# Side-chain edits in a minibinder against GrdX

The target is the GrdX protein from Bacillota, or possibly one domain of it. The binding site combines a helical face, where nonpolar side chains sit among charged ones, with a neighbouring loop.

Target sequence: MIITNNDMVYNKYKDEYCVEFYDCSIKEVMIKVRDRIHEGYKMLTHPLSSSIKPNESLYKSIMISDDKTVLDYNSLLIIENGIITCDKFNKIKYNIVYTDRIIEDFKLIDLTVLESALNRV

The binder has 69 residues, forming three helices and a C-terminal tail.

Starting binder sequence: GNMTFQEALQEFQKKVKGMKGSEEEAKEKAREFKEEKKELLSDEDLLILEGALVQIYIAVHDPEFLLHN

Here is the predicted structure of the unmutated complex.
Amino acid sequence: MIITNNDMVYNKYKDEYCVEFYDCSIKEVMIKVRDRIHEGYKMLTHPLSSSIKPNESLYKSIMISDDKTVLDYNSLLIIENGIITCDKFNKIKYNIVYTDRIIEDFKLIDLTVLESALNRV
Amino acid sequence: GNMTFQEALQEFQKKVKGMKGSEEEAKEKAREFKEEKKELLSDEDLLILEGALVQIYIAVHDPEFLLHN
């Protein structure tokens, strides 16, 4: 299952995977994943993709298990740290003008990162 | 011809598949690729390319990126 705010991911993979699309912030994507972890889903991909420029992109896709079991404490610790990191760096302003092209590029980056995970699973 | 941003990401992803390395090695490979493609991409795309390539390298190689099975 994929939880994402990236419509490119949804449009490409909605017929192959269970893809939940939400028009929301990266923090809200992480919160939705945390809710699913509390329901017993395991997080399969790390919510933080790079330490270089936190929160520069507006888009995040996170893979979680299709089945729910017992609460996975490792998933919970990692997603809580991800949410804290998101809040910690929320005030950083990058010298980027978010044009339609840059927005599309950030969506493409997120899609490509997700596809790398799909190829490894 | 010009190269699209998507084509650049996909070419890099294929080029680094099967390689292993640190985040520092990822930065070096990203800088080399950016220099190779510097005249094929727009200045706007180049602004964010290096960071994007580092993220792709990590997603392909970092064992900590995949959390399970």

All structures and binding outcomes here are computer predictions, not measurements. Each design is made from, and compared with, the best design so far.

## D62S + N69K

In the binder's tail, D62 makes a backbone hydrogen bond to target R120, while N69 has no stable partner. The pair is predicted to be neutral and is not kept. S62 and K69 only graze R120, suggesting that the hydrogen bond is dispensable here.

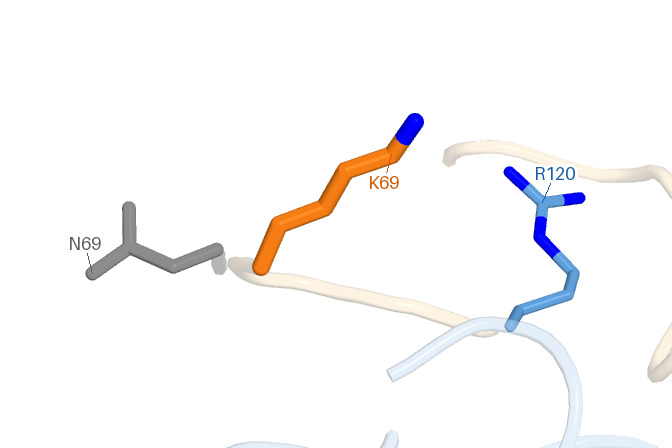
N69K beside target R120, with the old side chain gray, the new one orange and the target blue. Only one of the repeated predictions is pictured each time, with dashes for its possible hydrogen bonds; the text goes by what most predictions agree on, which may be fewer bonds.

## F65Y

Tail residue F65 rests against target T45, V113 and A117, and its backbone hydrogen-bonds to that of target H46. Tyrosine is predicted to be neutral, so phenylalanine stays. Y65 makes the same contacts, probably because it preserves the aromatic ring.

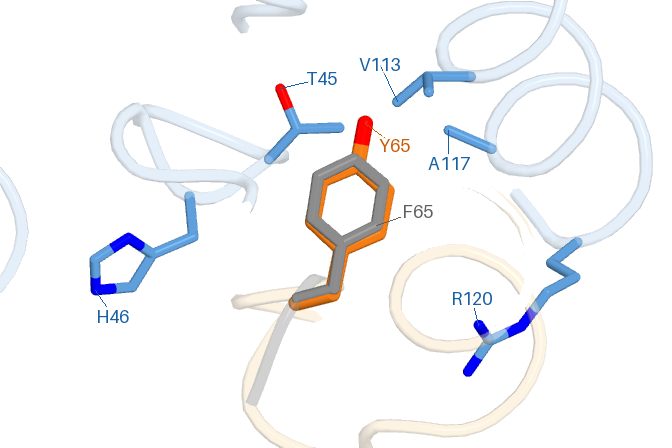
F65Y among target T45, H46, V113, A117 and R120.

## E44L + I48L

On binder helix 3, E44 hydrogen-bonds to target T99 and lies against R101 and I102, while I48 touches target I102, D105 and F106. Together the edits are predicted to be deleterious and are dropped. L44 cannot make the T99 bond, and L48 loses I102. Either loss could be responsible.

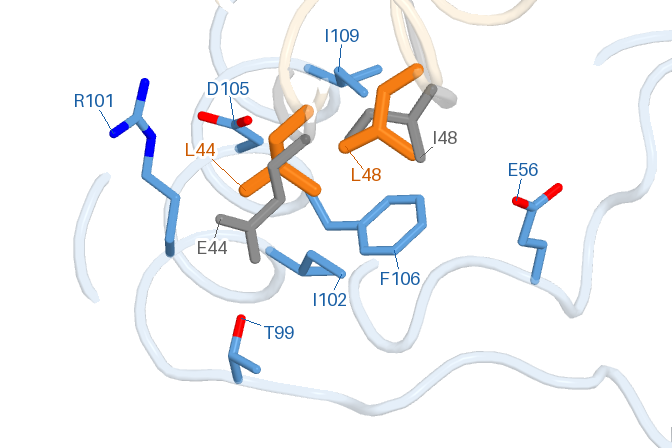
E44L and I48L with target T99, R101, I102, D105 and F106.

## D45M + A59T

Also on helix 3, D45 forms a salt bridge with target R101, close to the like-charged D105. Binder A59 touches target V113 and makes a backbone hydrogen bond to R120. The predicted effect is strongly deleterious, and neither edit is kept. M45 gives up the bridge, while T59 keeps alanine's contacts and adds target S116. Lost charge pairing or crowding by the branched threonine may explain it.

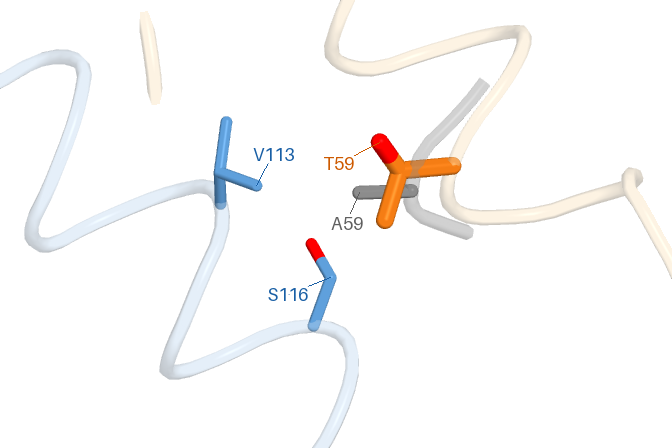
A59T beside target V113 and S116.

## F5L + I58L

F5, on binder helix 1, covers target D105, L108 and I109, and I58, on helix 3, meets target S50. This combination is predicted to be deleterious and is set aside. L58 still meets S50, but L5 no longer reaches L108. Leucine may cover the target helix less well than a ring, though the edits are not separated.

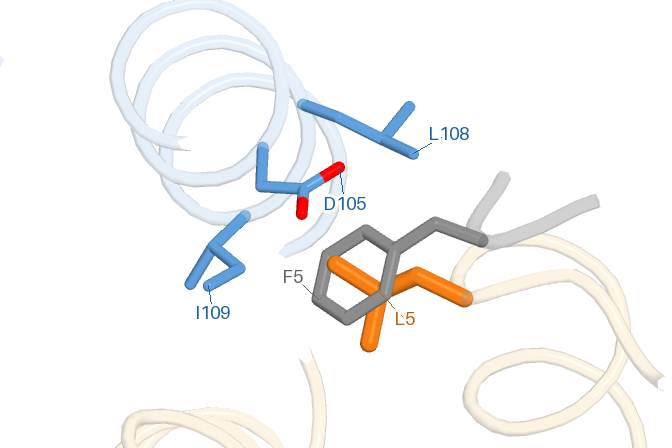
F5L against target D105, L108 and I109.

## Q13R

Q13, on binder helix 1, hydrogen-bonds to target S116 and the backbone of T112. Arginine here is predicted to be beneficial, giving a new best design so far. R13 trades those bonds for packing and a salt bridge with target E115. Its length and positive charge probably suit this acidic neighbour.

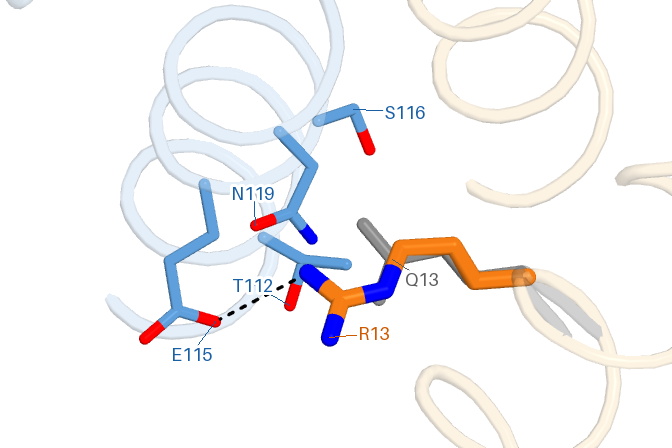
Q13R with target T112, E115, S116 and N119.

## F5L + E64F

Binder F5 sits on target D105, L108 and I109, while tail residue E64 only brushes target H46. The prediction is strongly deleterious, so both edits are discarded. This time L5 retains the ring's partners, and F64 settles against target M43 and I78. Elsewhere, binder E44 swaps its bond to target T99 for a salt bridge with R101. These contacts do not clearly explain so large a drop.

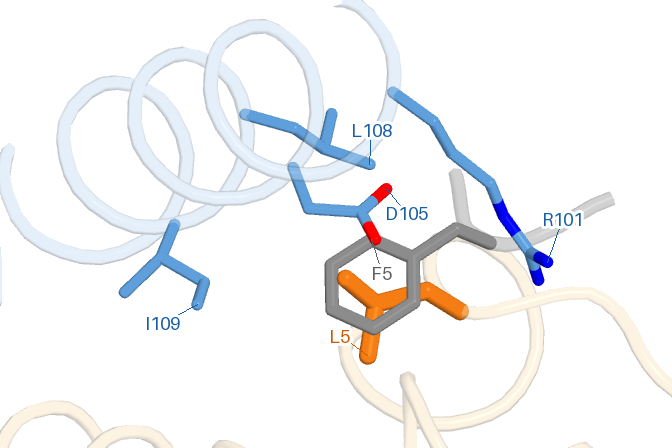
F5L with target R101, D105, L108 and I109.

## I48V + L66V

On helix 3, I48 contacts target I102, D105 and F106; in the tail, L66 contacts target A117 and R120. Shortening both is predicted to be beneficial, and both valines are carried forward with R13. V48 now lies against target F106 and I109, V66 against target R120 and V121, and binder L47 reaches target I96. Smaller side chains may let the surfaces settle together, but neither edit can be credited alone.

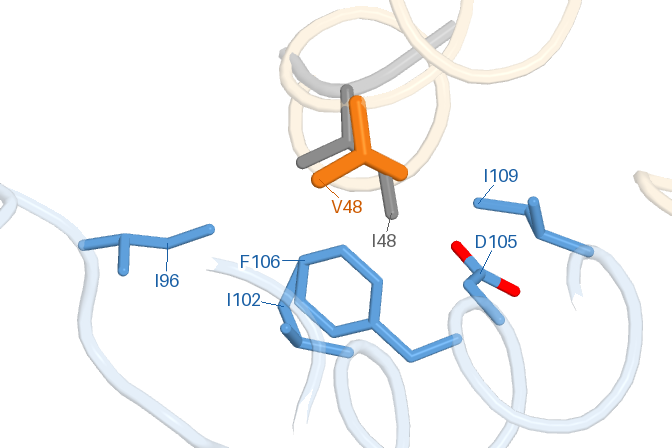
I48V among target I96, I102, D105, F106 and I109.

## A52G

The methyl group of binder A52, in helix 3, touches target I109. Removing it is predicted to be neutral, and the best design so far is unchanged. G52 hardly reaches I109, but binder V48 picks up target I102 and D105, which may compensate.

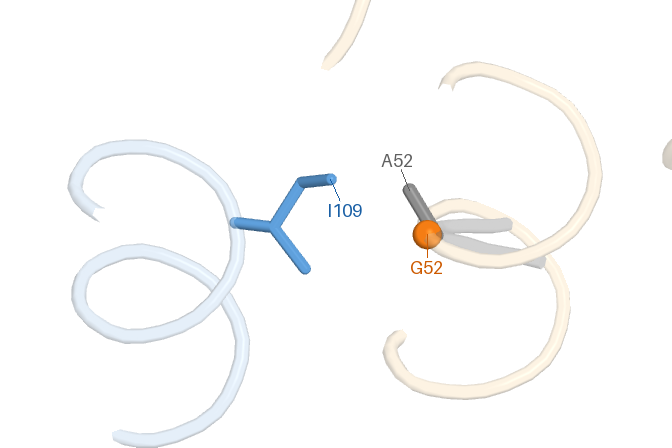
A52G beside target I109.

## E44Y + P63T

Binder E44 hydrogen-bonds to target T99 and leans on R101, while P63 in the tail skims target R120. These edits are predicted to be strongly deleterious and go no further. Y44 touches only target I102, T63 has no lasting contact, and binder A59 loses its backbone bond to R120. As with E44L, losing the T99 bond may matter, and replacing proline may also loosen the tail.

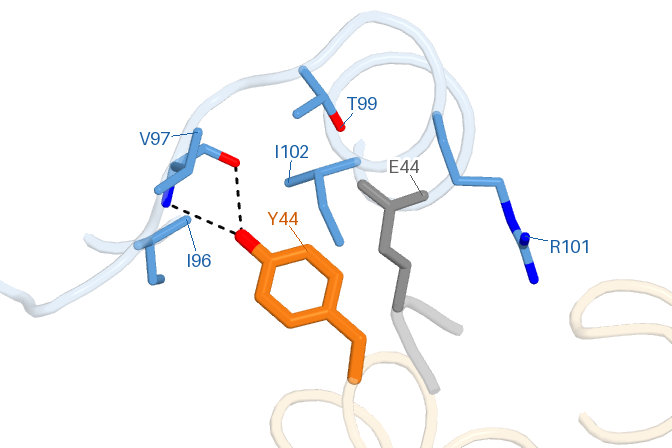
E44Y with target I96, V97, T99, R101 and I102.

## F65I

In the best design so far, binder F65 contacts target T45, H46, S49, V113 and A117 and pairs with the H46 backbone. Isoleucine is predicted to be deleterious and is not adopted. I65 holds no steady contact, and binder D62 and V66 lose their interactions with target R120. A flat ring, as in phenylalanine or tyrosine, seems to seat the tail between the target's loop and helix.

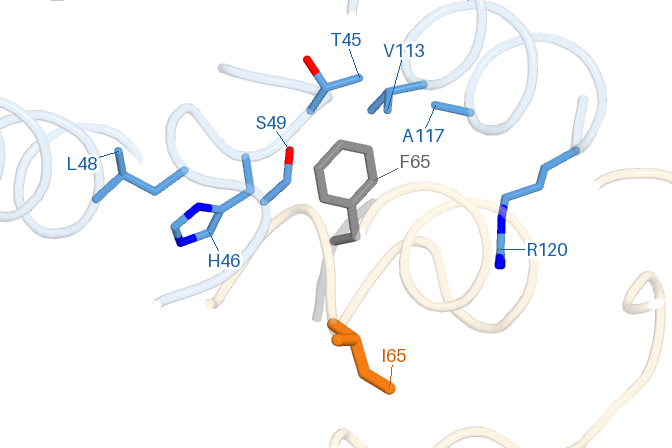
F65I among target T45, H46, S49, V113 and A117.

## K17H + H68Y

Binder K17, in the loop after helix 1, has no regular target partner, and tail residue H68 only grazes target R120. The predicted result is neutral, so neither edit is retained. H17 remains unengaged, while Y68 lies against target K42 and hydrogen-bonds to D72 and N74. Bonds near a flexible chain end may gain little over bonds to water.

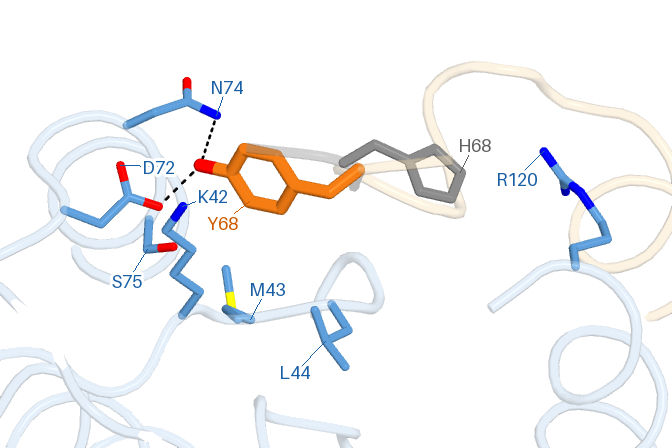
H68Y with target K42, D72, N74 and R120.

## L67K

Tail residue L67 nestles among target M43, L44, T45, H46 and I78, with a backbone-to-backbone hydrogen bond to L44. Lysine is predicted to be deleterious, so leucine remains. K67 holds none of these contacts, and binder F65 loses its bond to target H46. The cost of burying a charge probably pulls this part of the tail away.

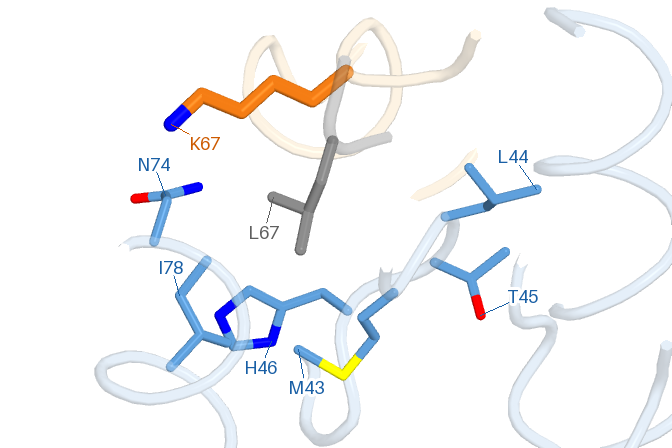
L67K beside target M43, L44, T45, H46 and I78.

## R13K + I56L

Binder R13 engages target E115 through packing, a salt bridge and a hydrogen bond to its backbone. I56, on helix 3, touches target T112. The two edits are predicted to be deleterious and are dropped. L56 keeps T112, but K13 leaves E115 for target S116. Positive charge alone may not replace arginine's reach and hydrogen bonding, although L56 could contribute.

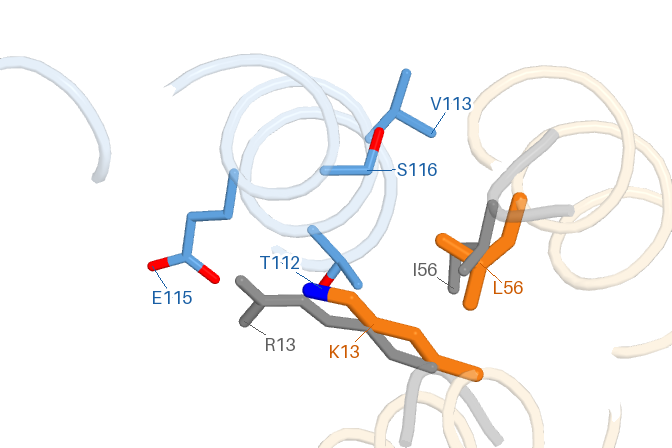
R13K and I56L with target T112, V113, E115 and S116.

## F5D + I56H

Binder F5 and I56 face the same target helix, the former at D105, L108 and I109, the latter at T112. Replacing both is predicted to be strongly deleterious, and the design is discarded. No reliable bound arrangement emerges, so there are no new contacts to interpret. Plausibly, aspartate is ill suited to a nonpolar patch beside the acidic D105.

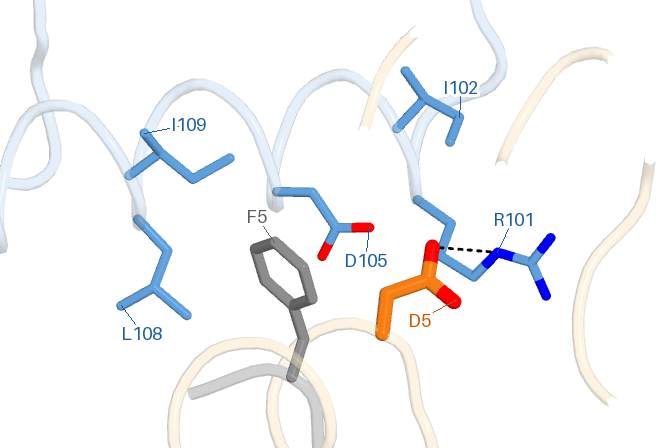
F5D with target R101, I102, D105, L108 and I109.

## F5M + F65A

The binder's F5 ring covers target D105, L108 and I109, while its F65 ring spans target T45, H46, S49, V113 and A117. A deleterious effect is predicted, and both rings stay. M5 misses L108, and A65 makes no persistent contact. The latter echoes F65I and fits a need for an aromatic group, though M5 may share the cost.

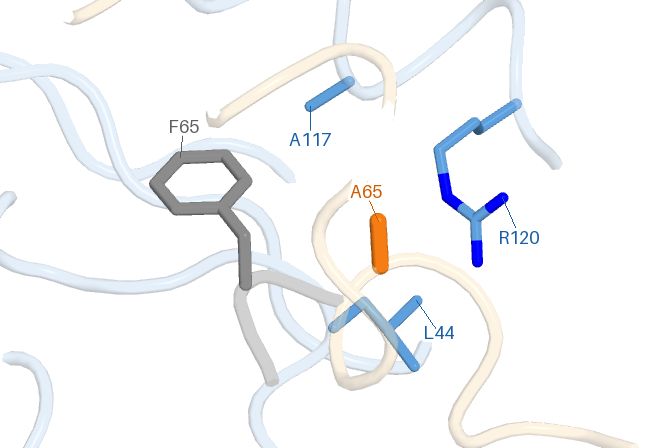
F65A near target L44, A117 and R120, with the old binder laid onto the new pose.

## R13S + H61Y

Binder R13 pairs with target E115, and H61, at the end of helix 3, lightly touches target R120. This design's edits are predicted to be strongly deleterious and are not kept. S13 merely brushes target T112, and Y61 remains marginal at R120. Losing the salt bridge is a likely cause, but a penalty from tyrosine cannot be excluded.

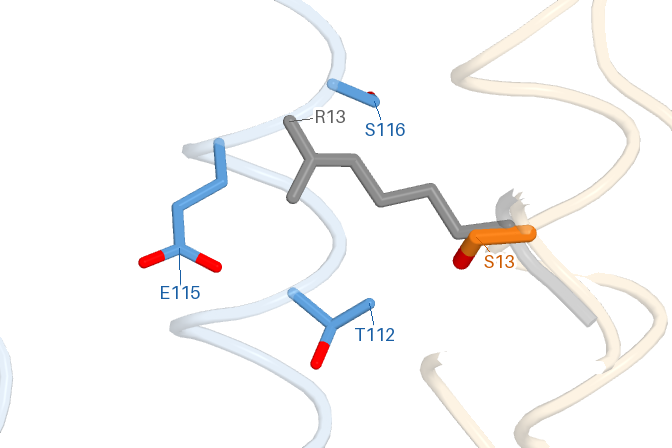
R13S with target T112, E115 and S116.

## A52G + H61N

On helix 3, A52 rests on target I109 and H61 skims target R120. The combination is predicted to be beneficial, and both edits are kept. G52 and N61 make only glancing contact with those partners, while binder V48 shifts from target I109 to I102 and D105. Since A52G alone is neutral in the same background, the gain appears to need H61N, by itself or with glycine. The contacts do not show why.

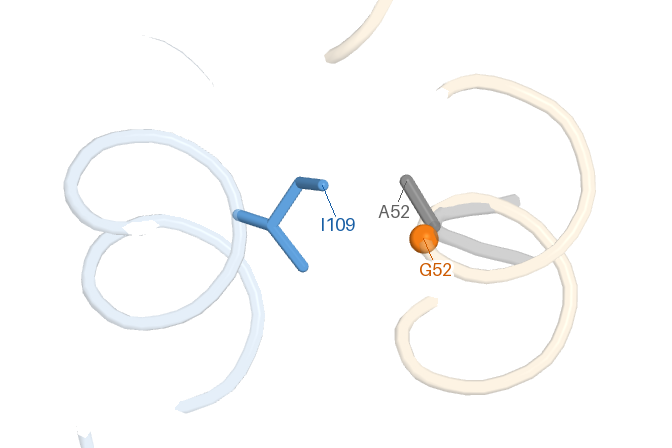
A52G next to target I109.

## Q13R + I48V + A52G + H61N + L66V

These edits make up the best design overall, and together they are predicted to be strongly beneficial relative to the start. The interface is modelled with confidence.

Final binder sequence: GNMTFQEALQEFRKKVKGMKGSEEEAKEKAREFKEEKKELLSDEDLLVLEGGLVQIYIAVNDPEFVLHN

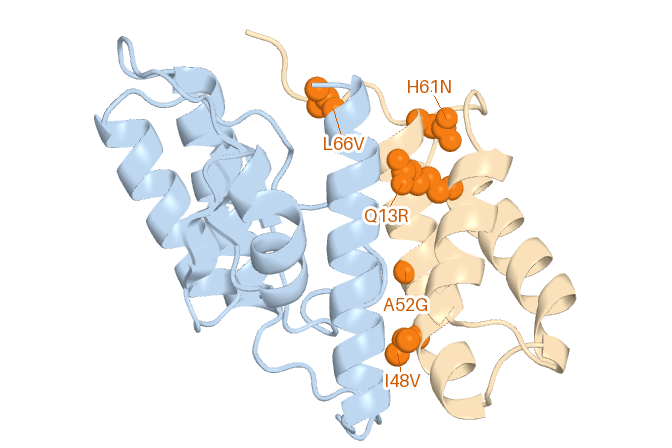
The final complex, with the target pale blue, the binder pale orange and side chains that differ from the start as orange spheres.

## What GrdX wants from a binder

Along the target helix, the predictions favor nonpolar cover from binder F5, L9, V48 and I56, with a small A59. Polar partners flank this strip: binder R13 pairs with target E115 at one end, and binder E44 and D45 engage target T99 and R101 at the other. Of these, only arginine's benefit is shown by a single edit; the rest are inferred from contacts or paired edits.

At the target loop, the predictions favor an aromatic ring at binder position 65 and leucine at 67, which combine packing with backbone hydrogen bonds to target H46 and L44. Binder V66 and N61 each belong to a favorable pair, and position 52 accepts alanine or glycine.

The predictions argue against a nonaromatic residue at binder position 65 or lysine at 67 and, less directly, against replacing F5, R13, E44 or D45. Extra contacts from binder position 68 bring no predicted gain, so keeping the tail's existing anchors seated appears to matter more than adding to them.